Nanobody replacements against a bacterial PadR transcription regulator N-terminal domain

Target sequence: MRISPQTIAVLNALQKSSKGWTHGYELSKVTGLKSGTLYPILVRLHDEGWLEAKWEPSREQGRPPRHLYRITAAGSSESKEILQLGEAKRRTQRLAYER

Starting nanobody: QVQLQESGGGLVQAGGSLRLSCTVSGRTYSINGLGWFRQAAGKGREFVAAMRWGGDEAYHTDSVKGRFTISKDSAKNTMYLQMNSLKPEDTAVYYCAHDPGGGYEGPYGGFGNWGQGTQVTVSS

Backbone model:
């Protein structure tokens, strides 16, 4: 899977969820991504097995459940690897400039 | 964009059964939600049941739990609502609905794409 900056932002937001599960609305708010950009990312992450989804029941009669999203163990491992590679690249660039 | 077409509505006596079908056209994804809503005369549209297109996760509203069962046949791109033990208060237009799962939230959650509806009438 190709990893865009927007996809990294979504993965990072999923990693930082304090309850492990988060609403799509919260992902949009935290990342600043609109539905047109966010939806394809969520589809790809889910198809890759990096994201899982479930229904959150509504407390109000006649209202539909809401989507909750959580990063999977595979997605968490891949996210950490991506972030660690980015940090290593920044350290290497810093060391090169100090010379 | 998906297109949805309901069928299977009709007139049935209380205690009877009907099975509604919703044929889905267009590109679908495993994360999508597909569901059923209903609207009785003079009332707002209310949620009945939904399921995840990928996998078996399903949710039914309390008033139909144990009587209605949502299911799908992915090979036929068709979702079903099996309605048993029907009551006069189940009389409504039933709508198939699609939720792409993209973080949008409106008055019907993420469901915003609808079929034309099918009438179910339960006589006493």

The target site comprised a helical face (Y39, L42, V43, H46, D47), strands carrying W55, R66, H67 and Y69, and the loop from P57 to P65. Numbering is sequential along each chain, not by an antibody scheme. All structures and binding outcomes were computed, not measured. Each candidate was compared with the parent sequence, the best design up to that point.

In complex with the target, the CDR1 replacement Y29R was predicted to enhance affinity. The tyrosine had rested against target Y39 and V43. Arginine kept V43 and formed a salt bridge with target D47, suggesting that this acidic helix position welcomed a positive partner. Y29R was carried forward.

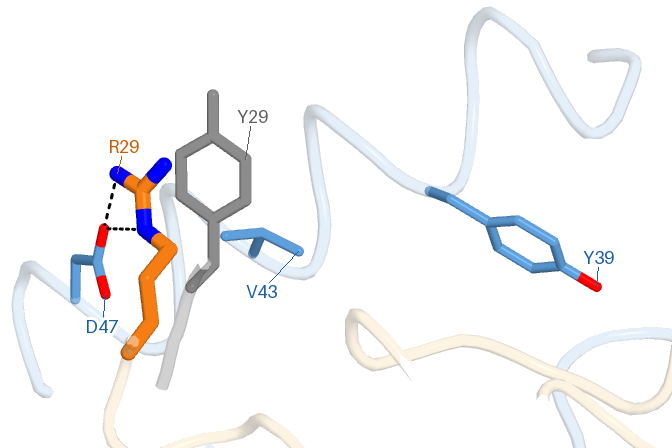
Y29R with target Y39, V43 and D47, showing the old side chain in gray, the new in orange and target residues in blue. The close-ups each come from a single predicted structure, whose polar contacts are dashed; the text counts only contacts that most of the models share.

With G102I and Y104S in CDR3, the binder was predicted to outperform the parent sequence. G102 had offered target Y69 a backbone hydrogen bond, whereas isoleucine nestled against target L42, V43, H46 and Y69. S104 met target Y39, where the tyrosine had found no steady partner. Covering the largely nonpolar patch plausibly outweighed the loss of binder R29's salt bridge, although neither replacement was tested alone. Both were kept.

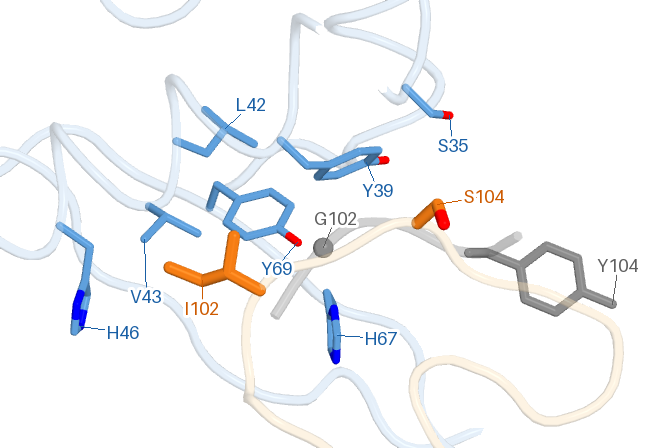
G102I and Y104S with target Y39, L42, V43, H46 and Y69.

The G33R and Y59L candidate, modelled with the target, appeared a far weaker binder. In CDR1, arginine lay against target W55, which glycine had only grazed, and hydrogen-bonded to the target A53 backbone. In CDR2, leucine kept target P57 and P65 and added W55, but lacked the tyrosine's bond to the S58 backbone. The pose shifted and binder T61 lost target Q61 and G62, perhaps because arginine needed more room.

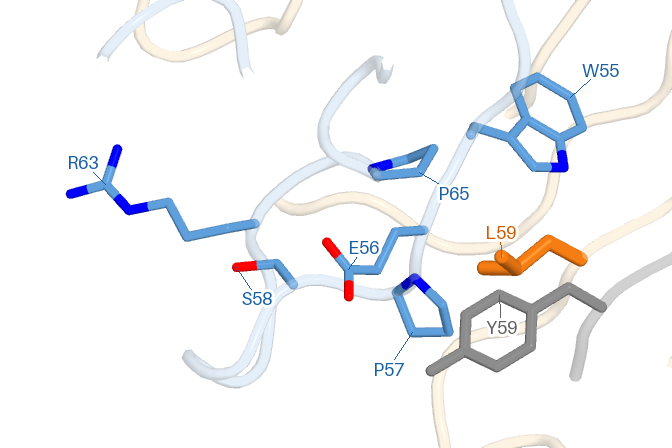
Y59L with target W55, P57, S58 and P65.

G103Q in CDR3 was a predicted affinity-reducing replacement. Glycine's backbone had hydrogen-bonded to target Y69, while glutamine only brushed target H67. The binder moved and lost contacts with target Q61 and G62, suggesting that this stretch of CDR3 depended on glycine's small size or flexibility.

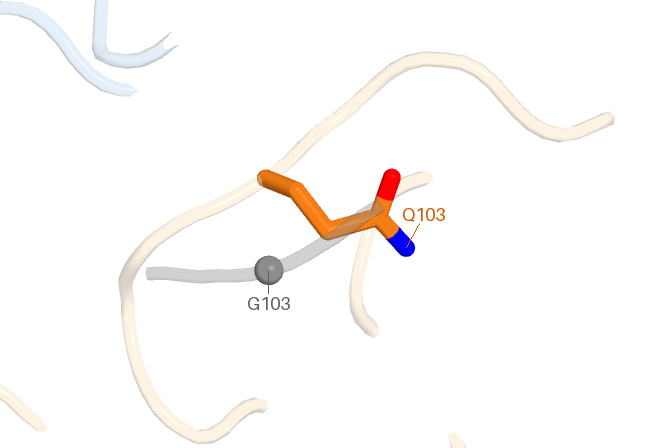
G103Q with the old binder laid onto the new pose and no target residue close enough to draw.

Given E57I in CDR2 and E105Y in CDR3, the binder was predicted to fall far below the parent sequence. E57 had scarcely reached target W55, but E105 had lain along target R66 and H67 and hydrogen-bonded to the H67 backbone. No reliable pose emerged. Removing an acid beside an arginine was a possible cause, inseparable here from E57I.

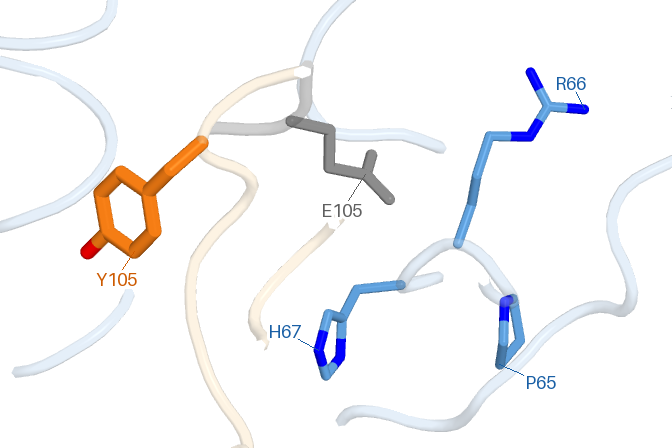
E105Y with target P65, R66 and H67.

Modelled in the complex, I102Y seemed a weaker binder. Tyrosine gave up the isoleucine's hold on target L42, V43, H46 and Y69, instead contacting Y39 and bonding through its backbone to H67. The pose changed, as though the ring did not fit the patch. Binder R29 regained its salt bridge, which was evidently not enough.

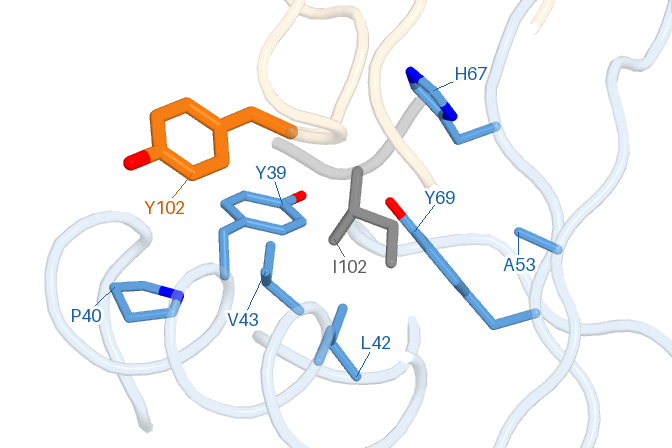
I102Y with target Y39, L42, V43, H67 and Y69.

Together, the CDR3 replacements G106H and F111Y were expected to reduce affinity. The backbone hydrogen bond at binder position 106 moved from target R66 to R63, and the ring at 111 left target W55 and P65 for P64. Either added bulk or the new hydroxyl could have caused the accompanying shift in pose.

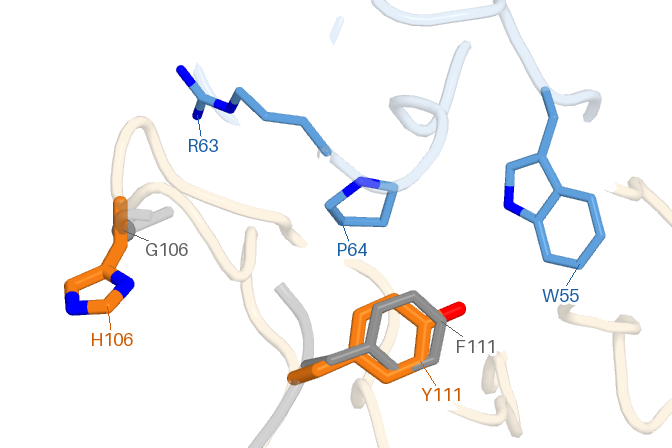
F111Y and G106H with target W55, R63 and P64, the old binder laid onto the new pose.

Carrying I102L and G110T in CDR3, the binder was predicted to underperform the parent sequence. Leucine retained target L42 and Y69 but traded V43 and H46 for Y39. Threonine, like glycine, hardly met target H67. Side-chain shape at 102 may have mattered as well as hydrophobicity, though G110T could have contributed.

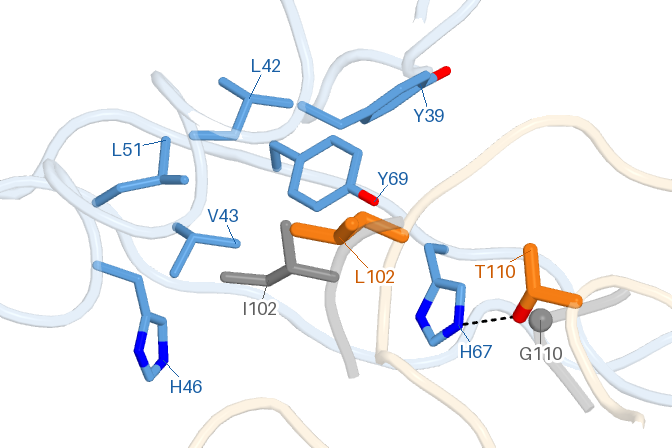
I102L and G110T with target Y39, L42, V43, H46, H67 and Y69.

The Y59H and G103R candidate looked weaker in the modelled complex. Histidine contacted target W55 and P57 but lost P65 and the S58 backbone bond. Arginine hydrogen-bonded to target S35 in place of glycine's bond to Y69. As with G103Q, losing that backbone interaction accompanied a poorer result.

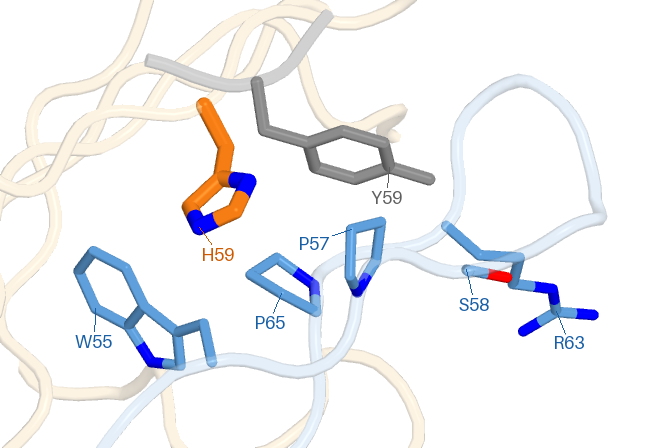
Y59H with target W55, P57, S58 and P65.

G101A with I102P, both in CDR3, was predicted to cut affinity sharply. Alanine settled against target H67, which glycine had only skimmed, and proline touched the same target residues as isoleucine. The contacts did not explain the drop. Both replacements restrict the backbone, so loop strain was one possibility.

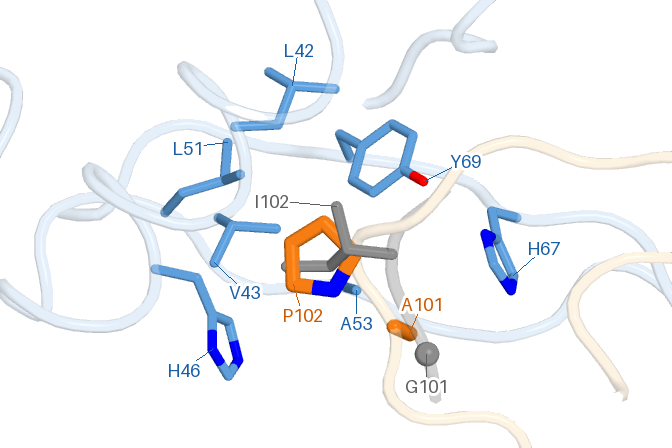
I102P and G101A with target L42, V43, H46, H67 and Y69.

With I102W, the binder fell short of the parent sequence in the prediction. Tryptophan lay against target S35 and Y39, abandoning the patch that isoleucine had covered. The binder moved, and its T61 lost target Q61. Like tyrosine, the large ring seemed a poor fit here.

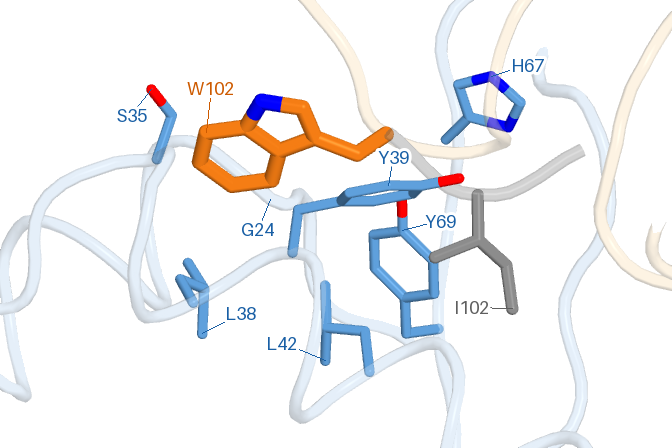
I102W with target S35, Y39, L42 and Y69.

Modelled with the target, the candidate combining R52K in CDR2 and F111P in CDR3 seemed a much weaker binder. Both original residues had leaned on target W55, and F111 also on P65. No dependable pose was found. Lysine kept the charge, but both flat groups were gone, which may have left W55 poorly covered.

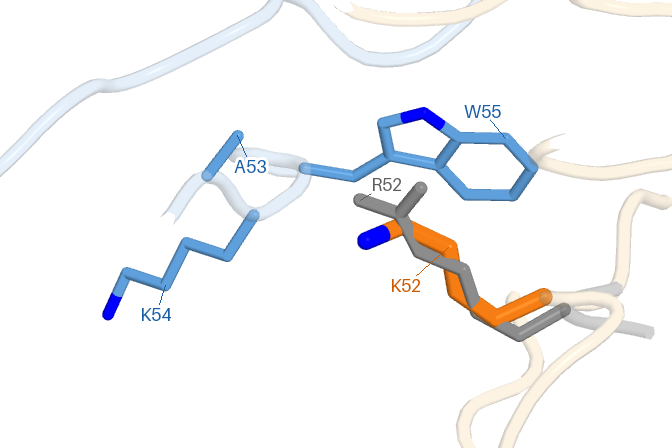
R52K with target A53, K54 and W55.

D99M in CDR3 was predicted to reduce affinity greatly. Aspartate had contacted and hydrogen-bonded to target W55 and H67, whereas methionine merely rested on H67. Binder framework contacts with target Q61, G62 and P64 also disappeared. The carboxylate probably anchored CDR3 by accepting hydrogen bonds from the ring nitrogens, a job methionine does poorly.

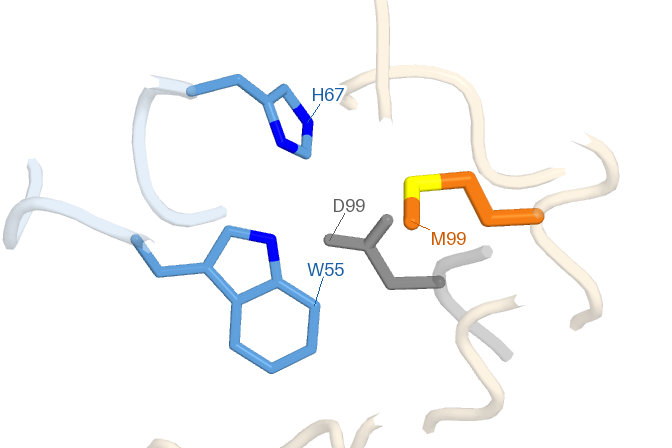
D99M with target W55 and H67.

With L34I in CDR1 and Y59I in CDR2, the binder was predicted to surpass the parent sequence. L34 had grazed target W55, and I34 had no steady partner. I59 lost the bond to target S58 but added W55 to P57 and P65, a nonpolar surface suited to an aliphatic side chain. Binder R29 also recovered target D47. Leucine at 59 had reached the same residues in a much poorer candidate, so those contacts alone could not explain the gain. Both replacements were kept.

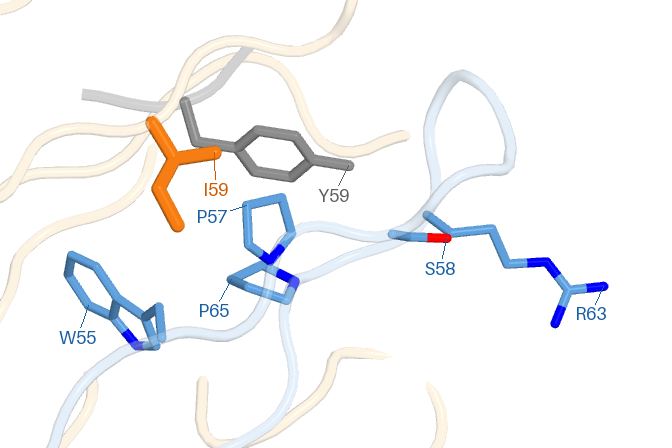
Y59I with target W55, P57, S58 and P65.

The candidate with G101R and Y108G in CDR3 appeared far weaker when modelled. Position 101 made only glancing contacts before and after, as did 108 with target P64. Binder T61 and D62 lost their hold on the target loop at Q61 and G62. The local contacts offered little explanation, though altered CDR3 shape might have been responsible.

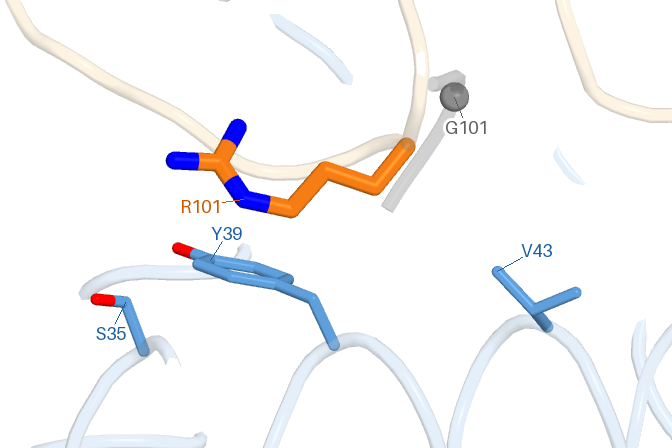
G101R with target S35, Y39 and V43, the old binder laid onto the new pose.

A50W in CDR2 with D99S in CDR3 was a strongly affinity-reducing pair in the prediction. A50 had sat against target W55, and D99 had bonded to W55 and H67. The model could not place this binder with confidence. Crowding by tryptophan, loss of the carboxylate, or both could account for that.

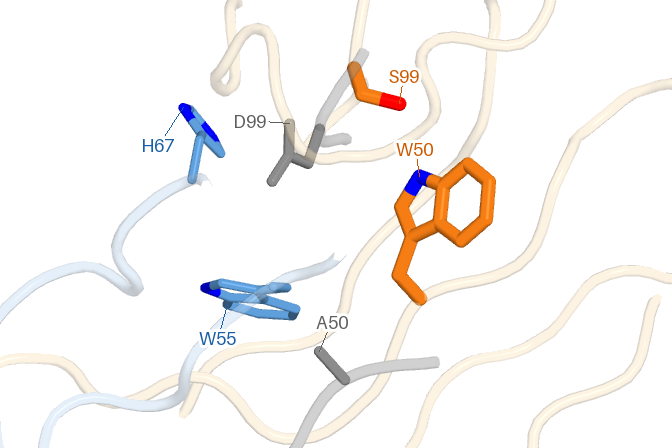
D99S and A50W with target W55 and H67.

The best design overall carried Y29R, L34I, Y59I, G102I and Y104S. It was predicted to bind far better than the starting nanobody, with a confidently modelled interface.

Final sequence: QVQLQESGGGLVQAGGSLRLSCTVSGRTRSINGIGWFRQAAGKGREFVAAMRWGGDEAIHTDSVKGRFTISKDSAKNTMYLQMNSLKPEDTAVYYCAHDPGIGSEGPYGGFGNWGQGTQVTVSS

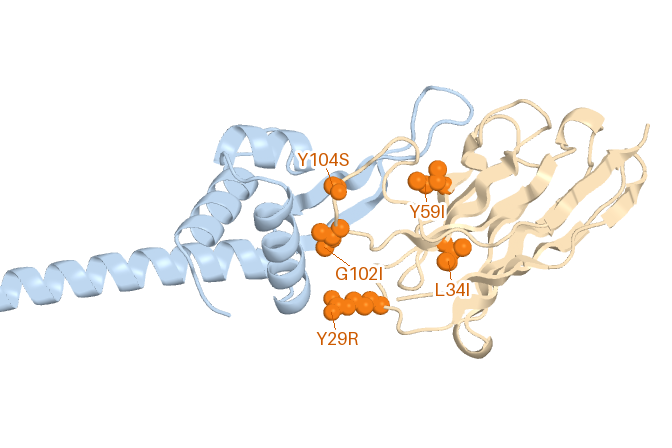
The final complex, with the target pale blue, the binder pale orange and side chains that differ from the start as orange spheres.

The predictions favored a compact hydrophobic side chain, isoleucine among those tried, at binder position 102 against target L42, V43, H46 and Y69. They favored aspartate at 99 for hydrogen bonds to target W55 and H67, and glycine at 103 for backbone bonding to Y69. Arginine at 29 suited target D47, although its salt bridge came and went.

With less certainty, because the replacements came in pairs, the models favored binder A50, R52, I59 and F111 around target W55, E105 beside target R66, and a small S104 by target Y39. Binder framework residues F37, F47 and T61 to S63 held the target's Q61 to P65 loop, a grip that loosened in many poorer candidates. The predictions argued against large aromatics at 102, losing the acid at 99 and, more tentatively, adding bulk at the CDR3 glycines 101, 103 and 106.